Nanobody variants against a CRP-like transcriptional regulator

The target is the CRP-like cAMP-activated global transcriptional regulator from Desulfovibrionaceae.

Target sequence: MKSSYNQLAKELLDAYARRSQQTMAQITETTVPSGTLIINQEELLESVFIVLHGSMKIHLNTTKGTEYLVAIIGPGELIGEVEALTEDLATCSVTAMTESRVAKISQYAYRCWLKDDHEFTQLINRIISKRLQMLTKRSAIRLSYPMEYSVLKLLKMASIQNEPKKFDISKDGIANYLGTSVRSINRILKDLQSKKVLSTSKTIEIISMDNLEKALRAHNE

Starting nanobody, numbered sequentially rather than by an antibody scheme: QVQLVESGGGLVQPGGSLRLSCAASGFTLSDSVMNWVRQPPGKGLEWVSGIFGDSDISVYADSVEGRFTIIRDNDKKMVYLQMTSLKTEDTAVYYCAKDWDGWIIVDGGFFDHEGQGTQVTVSS

Structure prediction before any mutation:
Amino acid sequence: MKSSYNQLAKELLDAYARRSQQTMAQITETTVPSGTLIINQEELLESVFIVLHGSMKIHLNTTKGTEYLVAIIGPGELIGEVEALTEDLATCSVTAMTESRVAKISQYAYRCWLKDDHEFTQLINRIISKRLQMLTKRSAIRLSYPMEYSVLKLLKMASIQNEPKKFDISKDGIANYLGTSVRSINRILKDLQSKKVLSTSKTIEIISMDNLEKALRAHNE
Amino acid sequence: QVQLVESGGGLVQPGGSLRLSCAASGFTLSDSVMNWVRQPPGKGLEWVSGIFGDSDISVYADSVEGRFTIIRDNDKKMVYLQMTSLKTEDTAVYYCAKDWDGWIIVDGGFFDHEGQGTQVTVSS
């Protein structure tokens, strides 16, 4: 059986369209303008969302209000479904990037849907399994490079997106995204500071893009 | 094997227009998330625009919103970037990129372009 990730998104939208009346009664559909914050990082989630139309950005917010864009997702994507089962805080913020339509489902209603609809549960299992496959492959690529390289790539992408070379991204946010400890991030930031790539006096600030690029090249050689 | 070949760049004046083309082969275009990224002189890669699978959903960086349009032609296996109202800041090498996920990953993919890119130069 072929299961591309895009095909699974289409199957989720089909499953949503065929949901039971009992499930339908527990779901609110709404249209949100561009810029609407759906999930705030490090907060408890009370709901699961399905993107029905539009696009969402997944991002980390700094204490100074700048943001770091991690990914953009489209229709047929689930948001908050993992946290509904693990009861963990949100790892990232999610904001509507375009005017979007979403289905909002309480975590309780979502767990009931899983319990009551075997086809839906099997579909969710396949979606989560495919995400794990993709994350495993991407993690293997990251583990082929030193963690410092991964931090450099993250900082480079953030500087491109935010125009100012100053940003205030939490060390916890970086550690969560890269799957490592805050202590490891602190060591890496100290090393990069010694290489005159950045400063950490009050916020993380890239002080030389040339030195950042030099450090990246050194890891690729 | 995935192959992406960019073309259509050139020298234009501010306010001008260009259409970039990306010939795609070695994968099913309609199932893929496709992106345009650019590298301005002396800078790193910058995400410009993306288009999701079979949907009409397209997304743009703030700096190009309203000026650029991404277009996919599944029958011809082409992705286009229609650029209008060009500014000197748009000067860059432009690359077409396929995403491996159903997501547009601006950081985690360590954005790997496949082709040589196409140069766009906006100057008077």

All structures and binding outcomes here come from prediction, not measurement.

Round 1 applies Val59Met and Asp101Gln to the starting binder, which has no reliable placement on the target and so no contacts to compare. Predicted affinity is lowered. The variant cannot be placed either, so contacts explain nothing, and the start remains the working design.

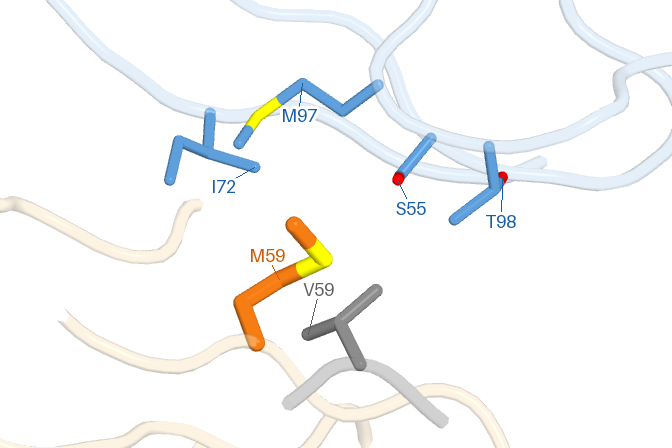
Val59Met near target Ile72 and Met97, with the old side chain gray, the new one orange and target residues blue. These views use one predicted model apiece and draw its polar contacts as dashes; a bond that most other predictions lack is treated as absent in the text.

Round 2 makes Ile105Trp, again with no known contacts for the old residue. The binder is a stronger predicted hit, and the mutation is kept. It now takes a defined position, with Trp105 against target Val70, Ala71 and Arg138. The broad indole probably anchors it by covering both the small nonpolar residues and the arginine side chain.

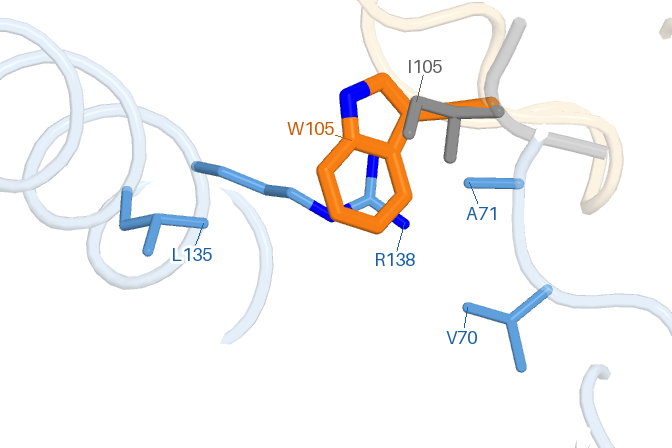
Ile105Trp beside target Val70, Ala71 and Arg138.

Round 3 pairs Ile104Val with Trp105Tyr. Ile104 rests on target Ile72 and shares a backbone hydrogen bond with it, while Trp105 covers the patch just described. The target is expected to find this a far looser partner, and no dependable pose remains. Both side chains shrink, which may cost nonpolar contact, but their effects cannot be separated.

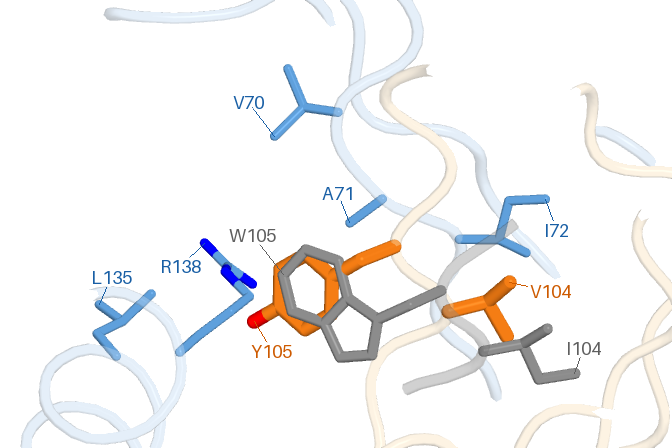
Ile104Val and Trp105Tyr with target Val70, Ala71, Ile72 and Arg138.

Round 4 introduces Ser55Phe and Ile57Thr. Binder Ser55 only grazes target Pro75, and Ile57 lies against target Gly54 and Pro75. The modelled interaction is stronger than the working design's, and both mutations carry forward. Phe55 reaches target Ala9, Leu13 and Pro75, while Thr57 keeps only Gly54. The added hydrophobic contact is a plausible cause, though neither mutation is tested alone.

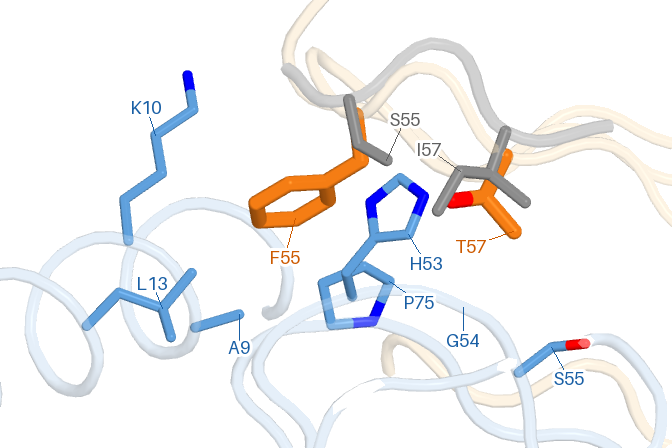
Ser55Phe and Ile57Thr near target Ala9, Leu13, Gly54 and Pro75.

Round 5 makes Trp103Asn. The tryptophan sits among target Ile58, Ile73 and Arg131 and hydrogen-bonds to Glu77. Computed affinity drops sharply, and the binder's placement becomes uncertain. Asparagine can donate a hydrogen bond too, but is presumably too short and polar to fill this site.

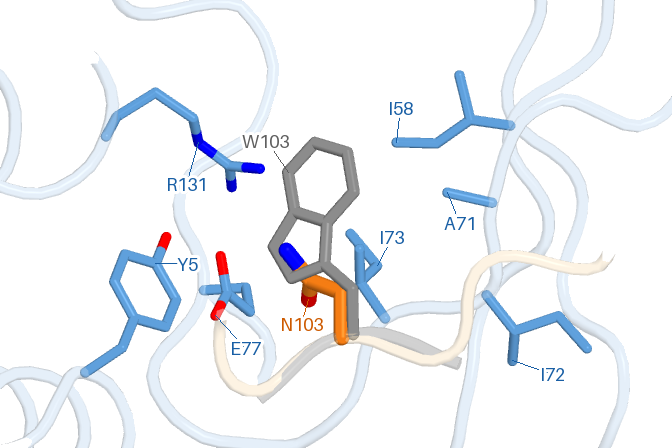
Trp103Asn among target Ile58, Ile73, Glu77 and Arg131.

Round 6 tries Val106Pro. The valine touches target Leu69 and Val70 and forms a backbone hydrogen bond with Val70. The result is a stronger predicted hit and becomes the working design. Pro106 retains only the Leu69 contact, and binder Asp107 loses its salt bridge to target Arg138. These losses do not explain the gain; proline may hold the loop in a favorable shape.

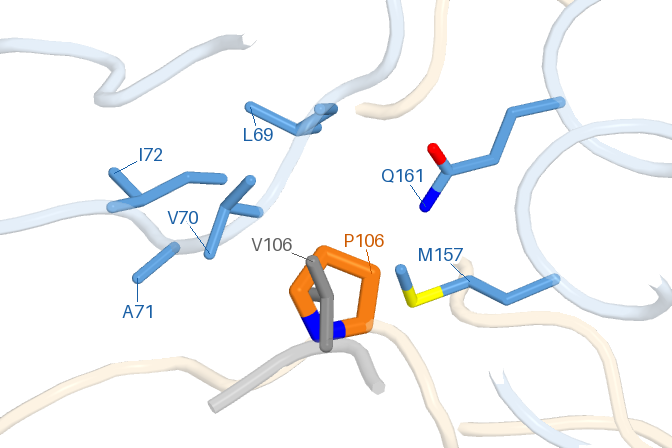
Val106Pro beside target Leu69 and Val70.

Round 7 makes Ile104Phe, where the isoleucine meets target Ile72 through both side chain and backbone. The binder is predicted to be a much looser partner and has no trustworthy pose. A bulky ring may prevent the close approach that backbone pairing requires.

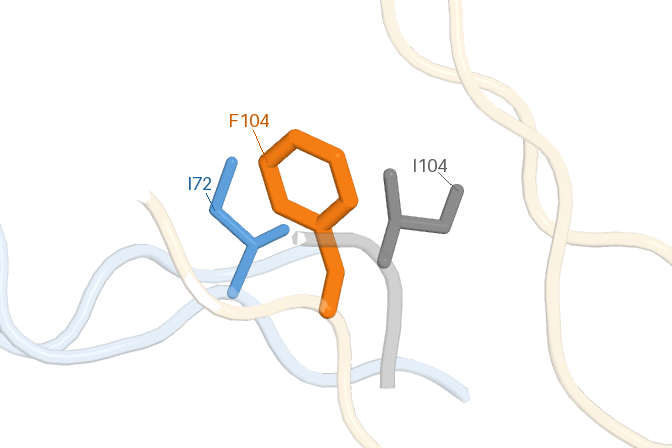
Ile104Phe next to target Ile72.

Round 8 tests Val59Tyr at a valine lying against target Ile72 and Met97. The computed interaction is far weaker than the working design's. The variant cannot be placed reliably, perhaps because tyrosine is too large for the space.

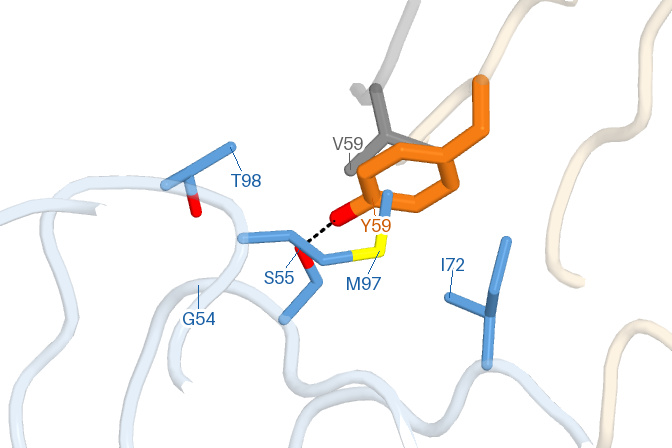
Val59Tyr near target Ser55, Ile72 and Met97.

Round 9 makes Val59Asn, starting from the same valine contacts. Predicted affinity is lowered. Asn59 still touches target Ile72 and Met97 and adds a hydrogen bond to target Ser55. That bond probably fails to repay the cost of taking an amide out of water and setting it against nonpolar neighbors.

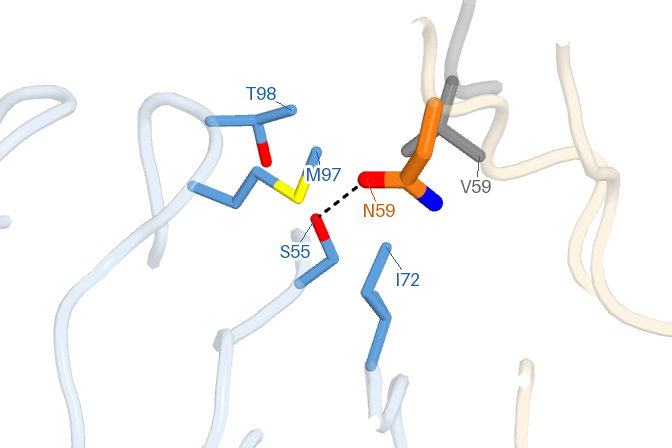
Val59Asn with target Ser55, Ile72 and Met97.

Round 10 introduces Pro106His, replacing a proline that touches target Leu69. This is a much weaker hit in the prediction. Yet His106 contacts target Leu69, Ile72 and Met157 and restores the backbone bond to Val70. Binder Thr57 gains target Pro75, Trp105 gains target Met134, and the Asp107 salt bridge returns. The contacts do not account for the loss, but proline outranking both valine and histidine suggests that loop shape matters here.

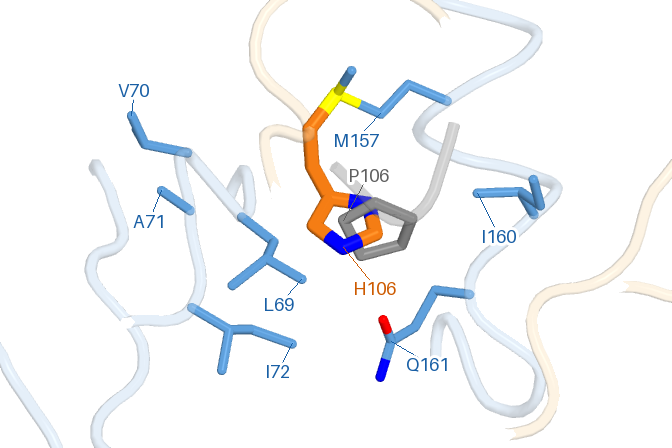
Pro106His near target Leu69, Val70, Ile72 and Met157, with the old binder laid onto the new pose.

Round 11 makes Gly53Trp at a glycine that only brushes target Asn6. Modelled affinity is raised, and the mutation is kept. Trp53 spreads across target Asn6, Ala9, Lys10, Leu13 and Pro75, and the binder shifts. Its Phe52 and Asp54 gain contact with target Pro75, and Thr57 with target Ser55. Meanwhile Asp54 loses a salt bridge to target Lys10, and Phe55 leaves target Leu13 and Pro75. The indole likely outweighs these losses by bridging the target's helix and neighboring loop.

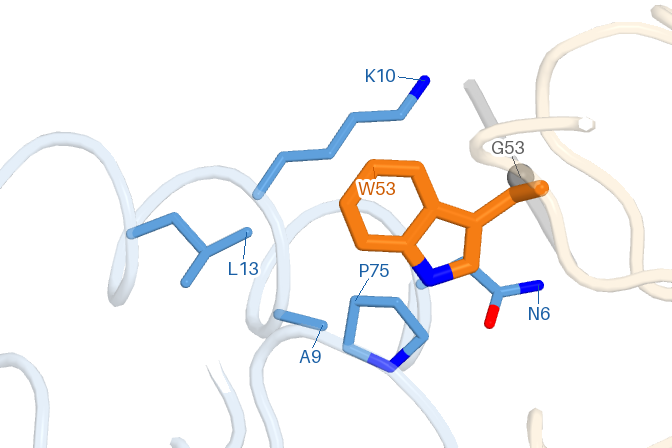
Gly53Trp with target Asn6, Ala9, Lys10, Leu13 and Pro75.

Round 12 combines Asp101Ser and Ile104Val. Asp101 leans on target Met134, and Ile104 pairs with target Ile72. The target is expected to find this binder a far looser partner. Ser101 keeps Met134 and adds target Tyr5, while Val104 keeps both links to Ile72. The pose moves, bringing Pro106 onto target Ala71 and breaking the hydrogen bond from binder Asp99 to target Asn6. The shift may matter, but neither mutation can be singled out.

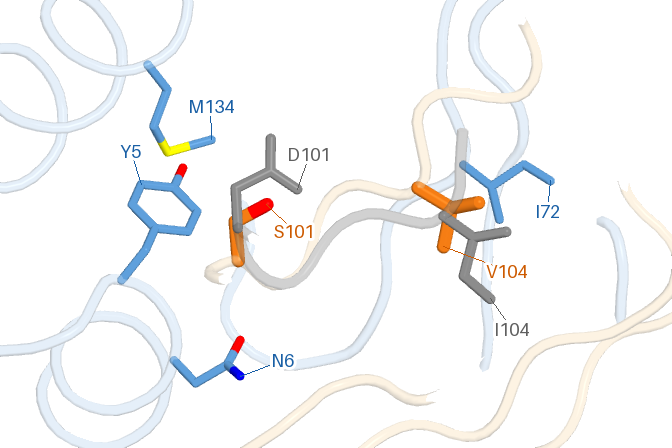
Asp101Ser and Ile104Val near target Tyr5, Ile72 and Met134.

Round 13 tries Val59Tyr with Trp53 now present and the valine still against target Ile72 and Met97. The predicted interaction is far weaker than the working design's. Once more no reliable pose emerges, consistent with limited room at this position.

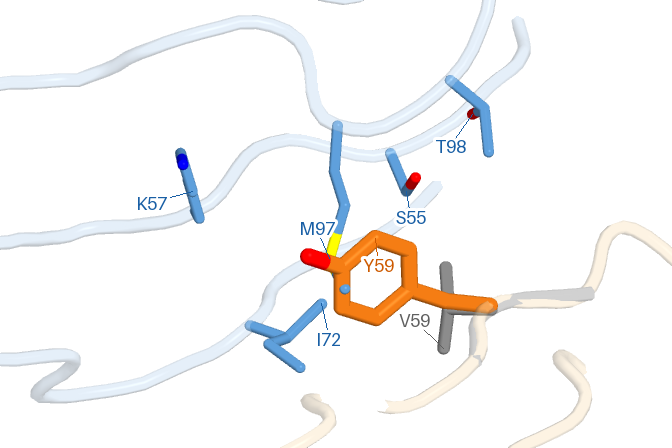
Val59Tyr near target Ile72 and Met97, with the variant laid onto the earlier design's pose.

Round 14 makes Asp31Pro and Asp54Asn. Asp31 has a backbone hydrogen bond to target Asn6 and a salt bridge with target Lys10, and Asp54 touches target Pro75. Computed affinity falls. The new residues keep the Asn6 bond and Pro75 contact, but the salt bridge goes, as do the links from Thr57 to target Ser55 and Asp99 to target Asn6. Losing the charge pair may contribute, although the mutations are not tested separately.

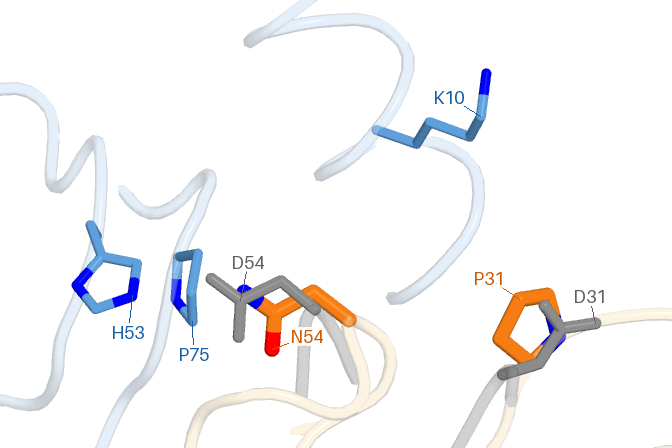
Asp31Pro and Asp54Asn with target Lys10, His53 and Pro75.

Round 15 tests Trp105Ser, where the indole covers target Val70, Ala71 and Arg138. The binder is a weaker predicted hit. Ser105 hydrogen-bonds to Arg138 but gives up the packing. As the pose shifts, binder Thr57, Asp99 and Trp103 lose their links to target Ser55, Asn6 and Ile58, respectively. A small polar group seems a poor substitute for the ring's surface.

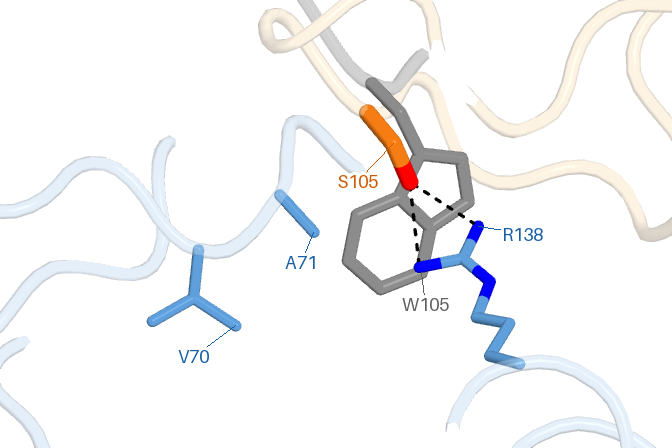
Trp105Ser beside target Val70, Ala71 and Arg138.

Round 16 makes Phe52Ile at a ring that lies along target Ile72, Ile73, Gly74 and Pro75. The prediction is for a much looser partner. Ile52 reaches only Gly74, and the binder moves, losing the links from its Trp47, Asp99 and Phe110 to target Met97, Asn6 and Arg138, respectively. A branched side chain probably cannot lie along this stretch as a flat ring does.

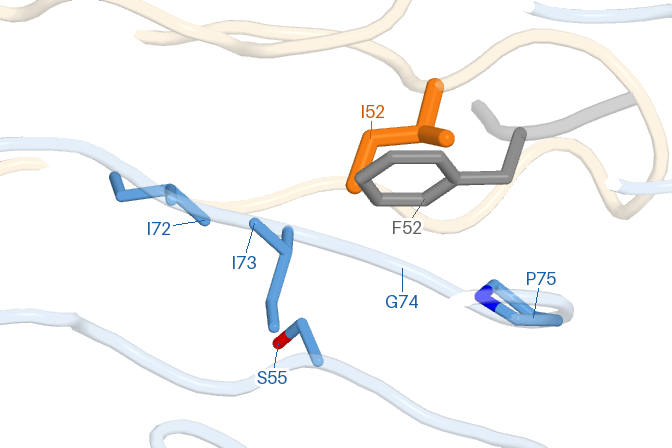
Phe52Ile alongside target Ile72, Ile73, Gly74 and Pro75.

The best design overall is that of round 11, carrying Gly53Trp, Ser55Phe, Ile57Thr, Ile105Trp and Val106Pro. It ranks far above the start in predicted binding, with moderate confidence in its modelled interface.

Final sequence: QVQLVESGGGLVQPGGSLRLSCAASGFTLSDSVMNWVRQPPGKGLEWVSGIFWDFDTSVYADSVEGRFTIIRDNDKKMVYLQMTSLKTEDTAVYYCAKDWDGWIWPDGGFFDHEGQGTQVTVSS

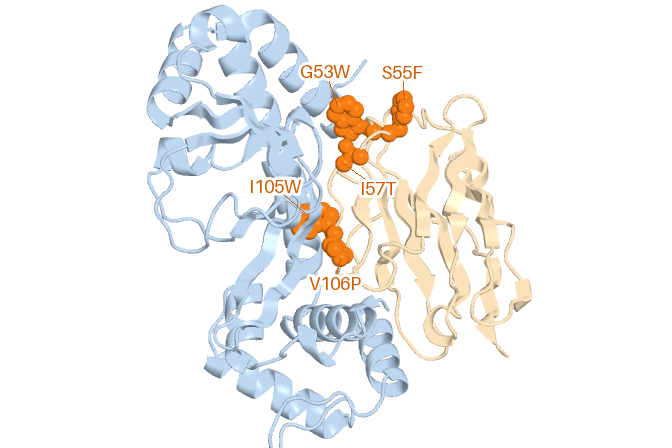
The final complex, with the target pale blue, the binder pale orange and side chains that differ from the start as orange spheres.

Against this target, the predictions favor a binder that pairs its backbone with the strand at target Ile72 and surrounds it with aromatic side chains. On the binder, that means Phe52 along the stretch ending at target Pro75, Trp53 against the helix bearing target Ala9 and Leu13, Trp103 by target Ile73 and Glu77, and Trp105 over target Val70, Ala71 and Arg138. Beside target Ile72 they favor moderately sized aliphatic residues, Val59 and Ile104. Proline is preferred at binder position 106, and an acidic residue at 31 may help by pairing with target Lys10. The predictions argue against aromatic rings at binder positions 59 and 104, smaller replacements at 52, 103 and 105, and trading a nonpolar side chain for a hydrogen bond at 59 or 105. As position 106 shows, more contacts need not mean better predicted binding.